Engineer: An arginine juts from a helix in the middle of this site on ImmR, a helix-turn-helix transcriptional regulator from Bacillota. The binder is an antibody Fv.

The target is: MYKRIRDLREDRDLTQKNMGEILNCSQRIYSNYECGDVDIPTQILIKLAEFHNTSVDYLLDLTDDKRPYSRKRNSST

The starting design is: VH: QVQLVESGGGVVRPGRSLRLSCAASGFTISDHHMNWVRQAPGKGLEWVAYINKEDGVTYYRDSVKGRFTISRDDSKNTLYLQMNSLRTEDTAVYYCARGAIGTGSSWEDAYGLDVWGLGTTVTVSS VL: DIVMTQSPLSLSVTPGEPASISCRSSQSLLLFENLNFLDWYLQKPGHSPQLLIYLASNRYSGVPDRFSGSGSGTEYTLKISRVEAEDVGVYYCMQHLQDLLTFGQGTKLEIK

This is the structural model for those sequences.
Amino acid sequence: MYKRIRDLREDRDLTQKNMGEILNCSQRIYSNYECGDVDIPTQILIKLAEFHNTSVDYLLDLTDDKRPYSRKRNSST
Amino acid sequence: QVQLVESGGGVVRPGRSLRLSCAASGFTISDHHMNWVRQAPGKGLEWVAYINKEDGVTYYRDSVKGRFTISRDDSKNTLYLQMNSLRTEDTAVYYCARGAIGTGSSWEDAYGLDVWGLGTTVTVSS
Amino acid sequence: DIVMTQSPLSLSVTPGEPASISCRSSQSLLLFENLNFLDWYLQKPGHSPQLLIYLASNRYSGVPDRFSGSGSGTEYTLKISRVEAEDVGVYYCMQHLQDLLTFGQGTKLEIK
């Protein structure tokens, strides 16, 4: 269970279906990530950190500091 | 010993109702997304419905939406499919199938329908 | 809805020879550059379906290594390096990227 990821979603009154829509995946896929039933892909962690305006470290319970870090500018992909 | 056993199939006339049951053993049904998949005689697999493990939100294929209801009873560890207004095209073997989850193994994620029941037959004919 | 199209719909293979089954989706099943939400199932005669490959290329527990999956986006392939008599049955691809799941029409594998 990724409690902080769940708490951030619930604090904004969003459903798991809403998160699936934001991430362009099924609710089933999102639910598995939030519950820790599968490993979260790095790209999903990045998108969640951006969406919730926080850091990946905060999402993964590695810090209590909710503030996002300064982000690098995107290079071409 | 993870197992799913369907029951409740039978022969009914069009317009009637049936309720299918799927008893789960060896795991807690509410920990998994649960599905119904059907197969008409001589035909391929067709997904029917699923129910999300946490919030119980349901999804249906268009042809059954409004007629079928998927549900579960966590105290009985059982999945259900209530089928109303049955049509001849609903004739099929109905399987329940479990959505896989990771076991907490660090490097392998499991997706897909990893456990299937033996199926129960529904025949809708006049 | 995402339409899944398999080819061939039937094939006959001499034991010990390779087999290849294709699956095409009407939309990309690729998420985040490396996750393809495509599974393969086998239904042996008289049996329930069983999971073979998940996320396009990962063998499910207990599946022999002669089965392999590949592909990305809209095109996927299941290969059997050396077909055995126990491999007879109908093979299905399935997408689970969207909330509504869809199967391919199936490919029947027979032994010559």
């Amino acid at each position: 269970m990724y409690k902080r990821i769940r708490d951030l979603r619930e604090d904004r009154d969003l459903t798991q279906k809403n998160m699936g829509e934001i991430l362009n995946c099924s609710q089933r896929i999102y639910s598995n990530y939030e519950c820790g039933d599968v490993d979260i892909p790095t790209q999903i962690l990045i998108k969640l950190a951006e969406f919730h305006n926080t850091s990946v470290d905060y999402l993964l319970d590695l810090t209590d500091d909710k503030r996002p870090y300064s982000r690098k500018r995107n290079s071409s992909t | 010993q993870v197992q799913l056993v369907e029951s409740g199939g039978g022969v009914v006339r069009p317009g009637r109702s049936l309720r299918l049951s799927c008893a789960a053993s060896g795991f807690t049904i509410s920990d998994h997304h649960m599905n119904w998949v059907r197969q008409a005689p001589g035909k391929g697999l067709e997904w029917v419905a699923y129910i999300n493990k946490e919030d119980g939100v349901t999804y249906y294929r268009d042809s059954v939406k409004g007629r079928f209801t998927i549900s579960r009873d966590d105290s009985k560890n059982t999945l259900y499919l209530q089928m109303n207004s049955l049509r001849t095209e609903d004739t099929a073997v109905y399987y329940c199938a479990r959505g896989a989850i990771g076991t907490g193994s660090s490097w392998e994620d499991a997706y897909g329908l990893d456990v299937w029941g033996l199926g129960t037959t529904v025949t809708v004919s006049s | 809805d995402i339409v899944m199209t398999q080819s061939p719909l039937s094939l006959s293979v001499t034991p010990g020879e390779p087999a290849s089954i294709s699956c095409r989706s009407s939309q990309s099943l690729l998420l985040f550059e490396n996750l393809n939400f495509l599974d393969w199932y086998l239904q042996k005669p008289g049996h329930s379906p069983q999971l073979l490959i998940y996320l396009a290329s990962n063998r499910y527990s207990g599946v022999p290594d002669r089965f392999s999956g590949s592909g990305s986006g809209t095109e996927y392939t299941l290969k059997i390096s050396r077909v055995e008599a126990e491999d007879v049955g109908v093979y299905y691809c399935m997408q689970h990227l969207q909330d509504l799941l869809t199967f391919g029409q199936g490919t029947k594998l027979e032994i010559k």

Analyst: That arginine is R28. Target residues take no prefix, while H: and L: mark the binder's heavy and light chains, each numbered sequentially. All structures and outcomes here are computed, with no experiment behind them. Each design is compared with its parent, the best design so far.

Engineer: Is this binder improved by L:L31D with L:F37L?

Analyst: It appears not; predicted binding is far worse. In CDR-L1, L:L31 rests against N24 and L:F37 against I29. The variant cannot be placed reliably. Adding a charge and shrinking an aromatic side chain may both spoil the packing, but their effects cannot be separated.

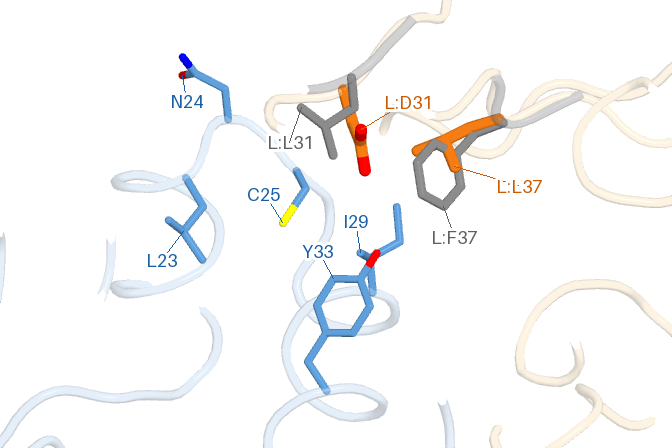
L:L31D and L:F37L laid onto the parent's pose near N24 and I29, with old side chains gray, new ones orange and target residues blue. The close-ups each come from a single predicted structure, whose polar contacts are dashed; only those that persist from model to model count as bonds in the text.

Engineer: Tell me whether H:H33L leaves binding better or worse than the parent's.

Analyst: Worse, by prediction. This CDR-H1 histidine lies against R28 and hydrogen-bonds to its backbone and to N32. The new pose is uncertain, but a leucine side chain cannot form those bonds, which probably matters.

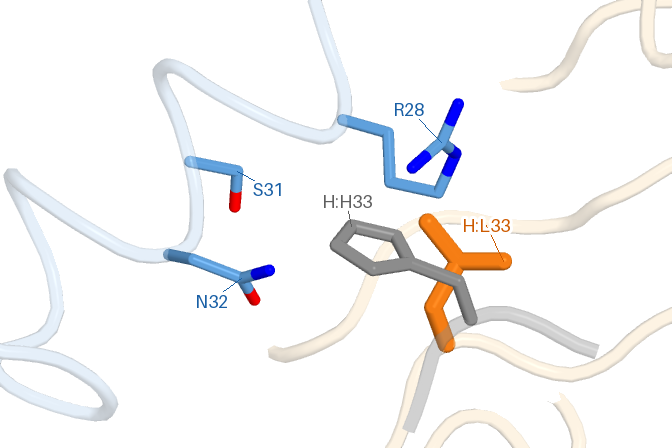
H:H33L beside R28, S31 and N32.

Engineer: What does H:V57N do to the strength of the complex?

Analyst: Nothing notable is predicted. The CDR-H2 valine only grazes Q27, whereas asparagine hydrogen-bonds to it, and L:E33 gains a bond to Q43. Such bonds may merely replace those made with water. The parent stays.

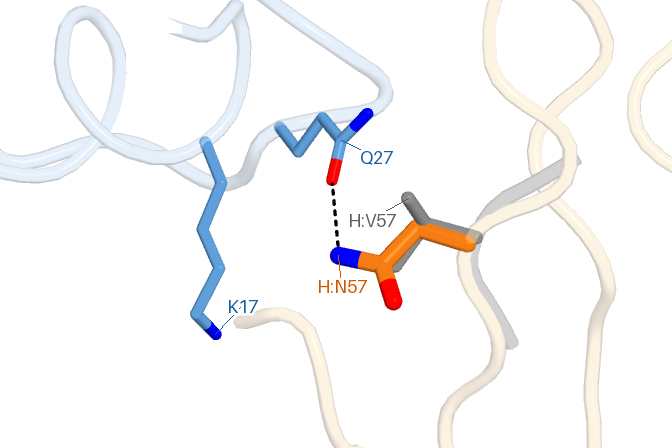
H:V57N with K17 and Q27.

Engineer: Should I expect H:D109E with H:A110T to boost binding?

Analyst: No, expect no change. In CDR-H3, H:D109 has no lasting contact, while the longer glutamate reaches V38 but nears the negative D39. Threonine gives up alanine's faint touch on V38, and H:H33 loses its bond to the R28 backbone. Gains and losses may cancel.

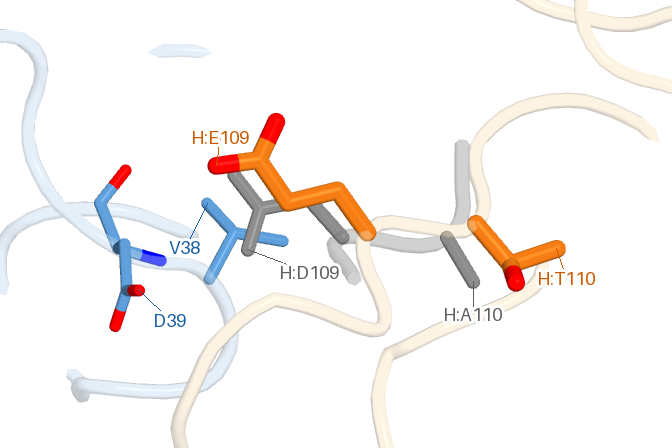
H:D109E and H:A110T near V38 and D39.

Engineer: Does L:D99H improve the binder?

Analyst: Apparently not; modelled binding worsens. This CDR-L3 aspartate forms a salt bridge with K17, sits against S26 and hydrogen-bonds to the Q27 backbone. Histidine yields no dependable pose, and losing the negative charge opposite K17 is a likely cause.

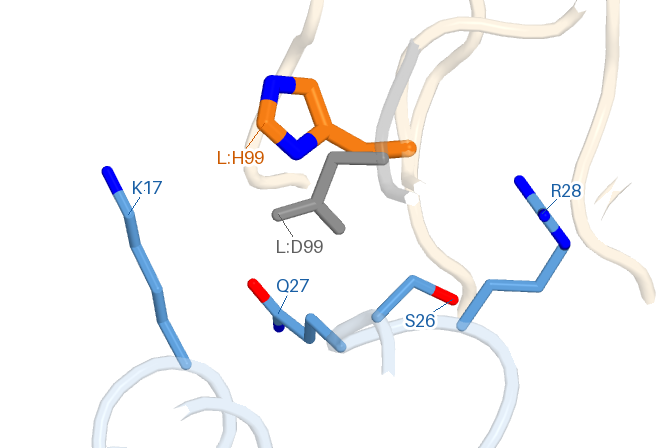
L:D99H with K17, S26, Q27 and R28.

Engineer: Is binding better or worse with L:F37W and L:L97A?

Analyst: Worse, the prediction says. In the parent, L:F37 contacts I29 and the L:L97 backbone bonds to that of S26. The variant's placement is unclear. Alanine can still make a backbone bond, so crowding by tryptophan or the loss of leucine's bulk could be responsible.

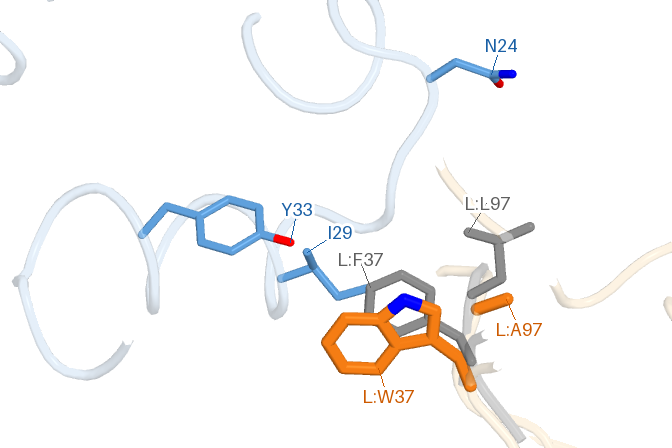
L:F37W and L:L97A near N24, I29 and Y33.

Engineer: How does H:I101T affect the strength of the complex?

Analyst: Its computed strength is about the same. Both side chains lean on D37 from CDR-H3, and H:N52 picks up a hydrogen bond to Q16. Threonine branches like isoleucine, which may be enough for this contact.

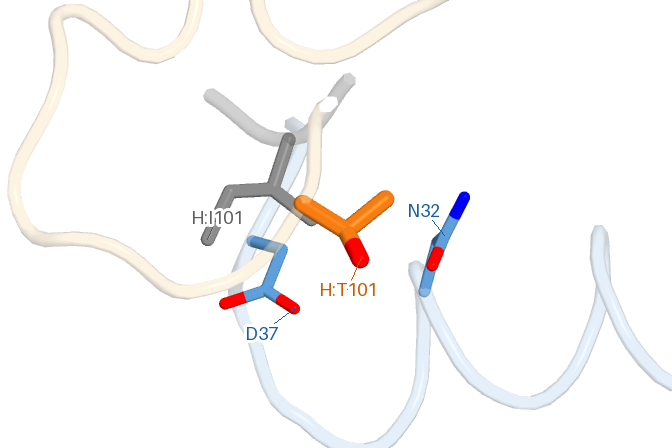
H:I101T beside N32 and D37.

Engineer: Should I expect a boost from H:G102N?

Analyst: No, binding is expected to hold steady. Glycine and asparagine make the same backbone hydrogen bond with D37, which needs no particular side chain. H:N52 gains a bond to Q16 and H:Y59 settles against Q27, without evident benefit.

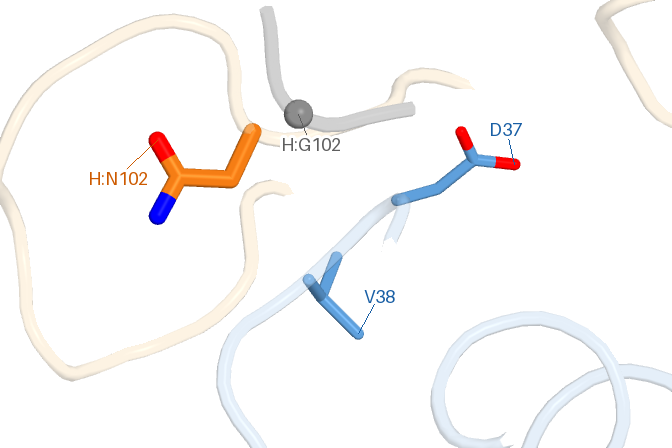
H:G102N beside D37 and V38.

Engineer: Is the binder improved by H:D109E alone?

Analyst: It appears not; predicted binding hardly changes. Neither acid holds a steady contact here, so the extra length probably goes into solvent. The bond from H:N52 to Q16 appears again, and the starting design remains the parent.

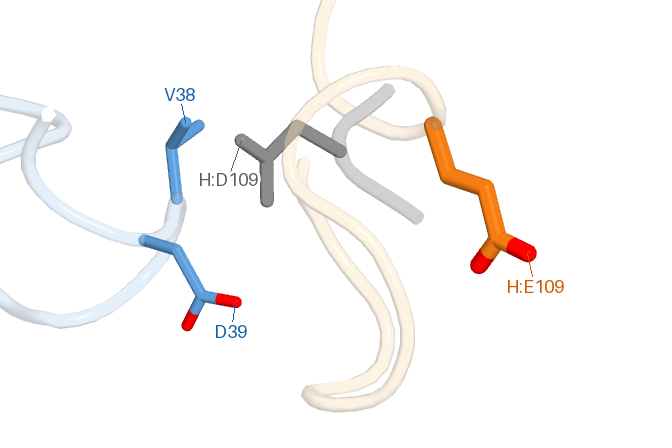
H:D109E with V38 and D39.

Engineer: Tell me whether H:Y50W with H:K53G binds better or worse than the parent.

Analyst: Far worse, as modelled. In CDR-H2, H:Y50 presses against R28, while H:K53 hydrogen-bonds to N32, touches C35 and forms a salt bridge with D37. No trustworthy pose emerges for the variant. Glycine removes the lysine side chain and tryptophan may crowd R28, but neither can be blamed alone.

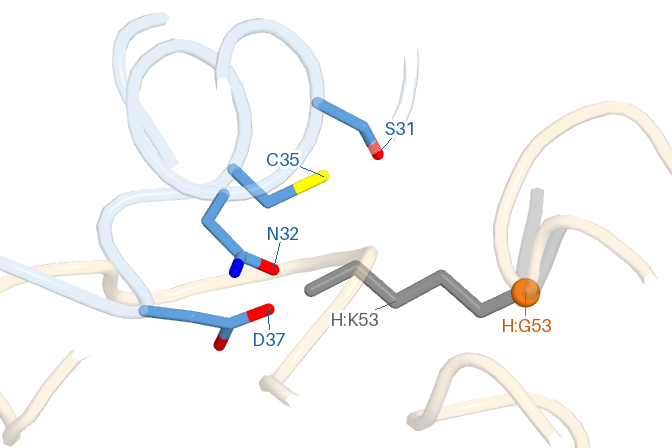
H:K53G laid onto the parent's pose near N32, C35 and D37.

Engineer: What do H:E54D and L:H96Q do to the complex?

Analyst: They are predicted to strengthen it, and this design becomes the parent. The shorter CDR-H2 acid keeps the R6 salt bridge and C35 contact, and still sits near the like-charged E34, but now also touches and hydrogen-bonds to Q16. In CDR-L3, glutamine keeps histidine's backbone bond to R28 and trades packing for further hydrogen bonding there. H:Y59 also meets Q27, and H:W107 and H:A110 meet V38. A better polar fit is plausible, with the credit belonging to the pair.

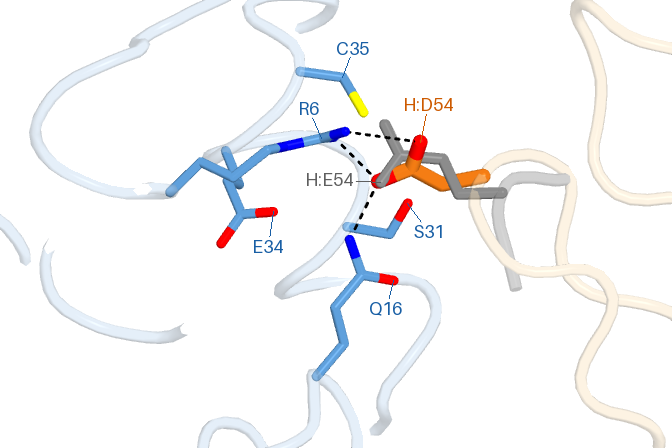
H:E54D among R6, Q16, E34 and C35.

Engineer: Should I expect H:W107L with L:Q96H to boost binding?

Analyst: No, expect little difference. In CDR-H3, tryptophan covers V38 and D39, while leucine only brushes D39. The restored histidine lies against R28 again, keeping the backbone bond but losing glutamine's other bond. This hints that H:E54D matters more in the previous pair, though it does not isolate it. Neither substitution is kept.

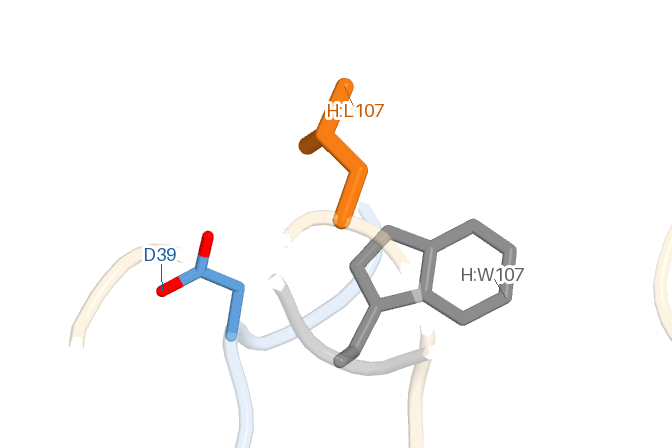
H:W107L near D39, with the parent laid onto the new pose.

Engineer: Is this binder improved by L:F32V?

Analyst: It appears so; predicted binding improves, and the substitution is carried forward. In CDR-L1, phenylalanine contacts Q43 and I44, and valine reaches P41 as well. Neighbouring L:E33 gains hydrogen bonds to the T42 and Q43 backbones, although H:K53 loses its bond to N32. The smaller hydrophobic side chain probably lets the loop sit closer to this helix.

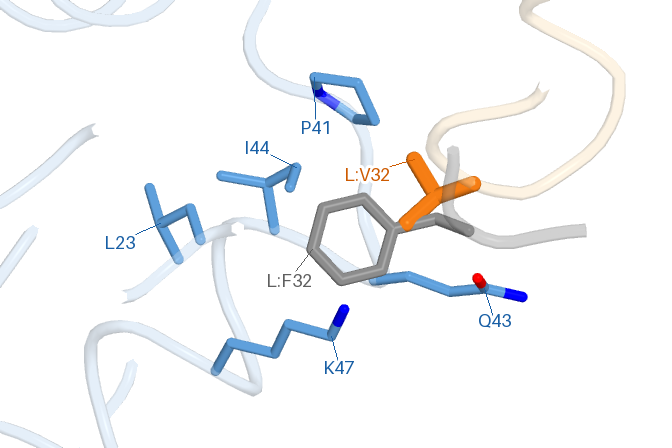
L:F32V with P41, Q43, I44 and K47.

Engineer: Do H:V57T and H:G99E leave binding better or worse?

Analyst: Better, by prediction, and both join the parent. Threonine rests against Q27, which valine scarcely reaches. In CDR-H3, glycine has no stable contact, whereas glutamate lies along R28 and forms a salt bridge with it. H:N35 gains a hydrogen bond to R28, and H:N52 to S31. The L:Q96 backbone bond moves from R28 to S26, and H:D54 loses its packing against Q16. Pairing the arginine's charge is an attractive explanation, but neither substitution appears alone.

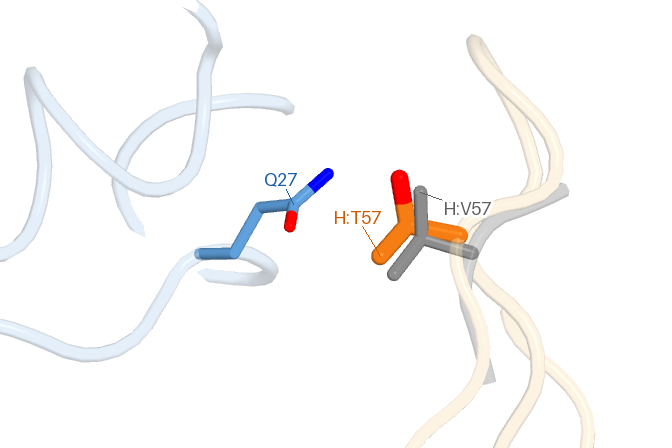
H:V57T beside Q27.

Engineer: What do H:D109N and L:E33D do to the strength of the complex?

Analyst: Nothing notable, as computed. Asparagine settles against V38, where aspartate only skims D37 and V38. The shorter light-chain acid hydrogen-bonds to Q43 instead of lying against it. H:K53 regains its bond to N32 and the L:D99 backbone bonds to R28. The contacts do not explain why no gain follows, and the parent stays.

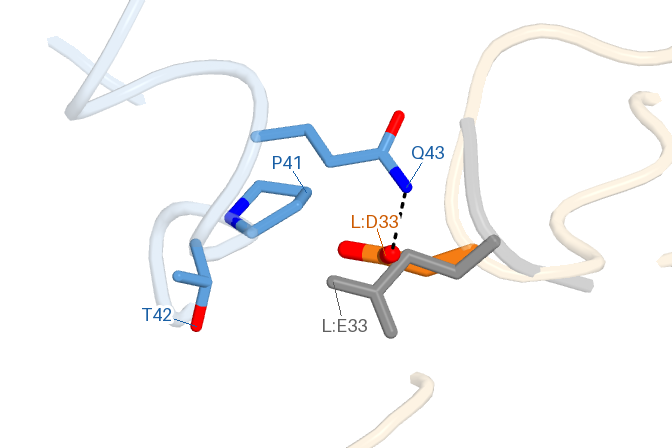
L:E33D near P41, T42 and Q43.

Engineer: Should I expect H:H33T to boost binding?

Analyst: No, expect a decline. Threonine still touches R28 but lacks histidine's hydrogen bond to N32. The bonds from H:N35 to R28, H:N52 to S31 and L:Q96 to S26 also go, while H:K53 bonds to N32 and L:Q96 to R28. Since leucine also fares worse, histidine's combination of reach and polarity seems to matter.

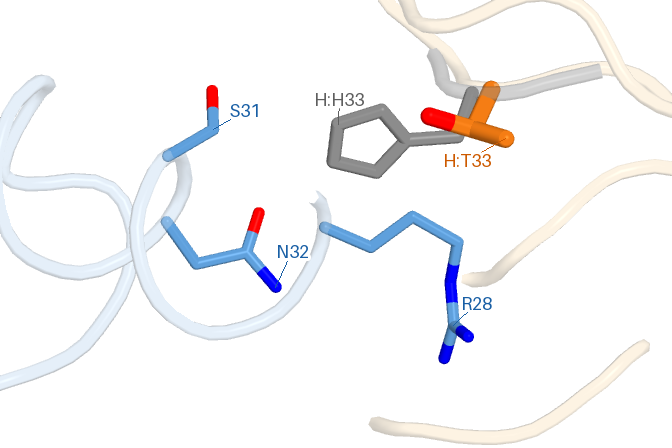
H:H33T beside R28, S31 and N32.

Engineer: Which design ranks best overall?

Analyst: The one carrying H:E54D, H:V57T, H:G99E, L:F32V and L:H96Q. It is predicted to bind far better than the start, with moderate confidence in its interface.

Its sequence is: VH: QVQLVESGGGVVRPGRSLRLSCAASGFTISDHHMNWVRQAPGKGLEWVAYINKDDGTTYYRDSVKGRFTISRDDSKNTLYLQMNSLRTEDTAVYYCAREAIGTGSSWEDAYGLDVWGLGTTVTVSS VL: DIVMTQSPLSLSVTPGEPASISCRSSQSLLLVENLNFLDWYLQKPGHSPQLLIYLASNRYSGVPDRFSGSGSGTEYTLKISRVEAEDVGVYYCMQQLQDLLTFGQGTKLEIK

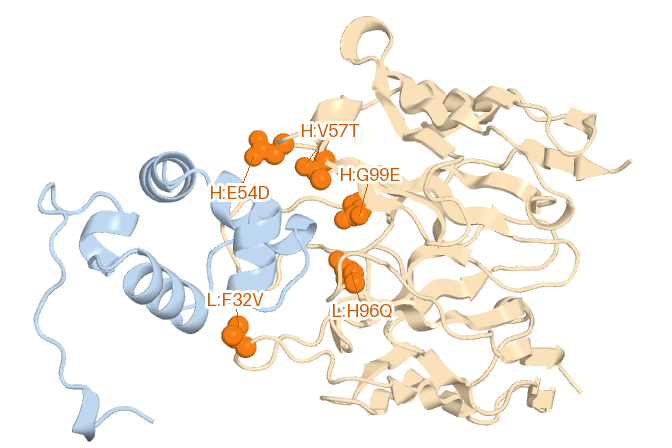
The whole final complex, with the target pale blue, the binder pale orange and side chains that differ from the start as orange spheres.

Engineer: What does this target want from a binder?

Analyst: The predictions favor surrounding R28, with histidine at H:33 also reaching N32, tyrosine at H:50 and asparagine at H:35. Glutamate at H:99 supplies the opposite charge, though its benefit is seen only together with threonine at H:57. Around that centre they favor complementary charges: aspartate at H:54 for R6, aspartate at L:99 for K17 and lysine at H:53 for D37.

On the light chain, they favor a compact hydrophobic residue at L:32 against P41, Q43 and I44, with L:L31 and L:F37 retained. CDR-H3 holds D37 and D39 through backbone bonds, and the side-chain changes at H:101, H:102 and H:109 make little predicted difference.

They argue against leucine or threonine at H:33 and histidine at L:99. On evidence from pairs only, they also discourage an acid at L:31, resizing the aromatics at L:37 or H:50, and cutting back H:K53 or L:L97.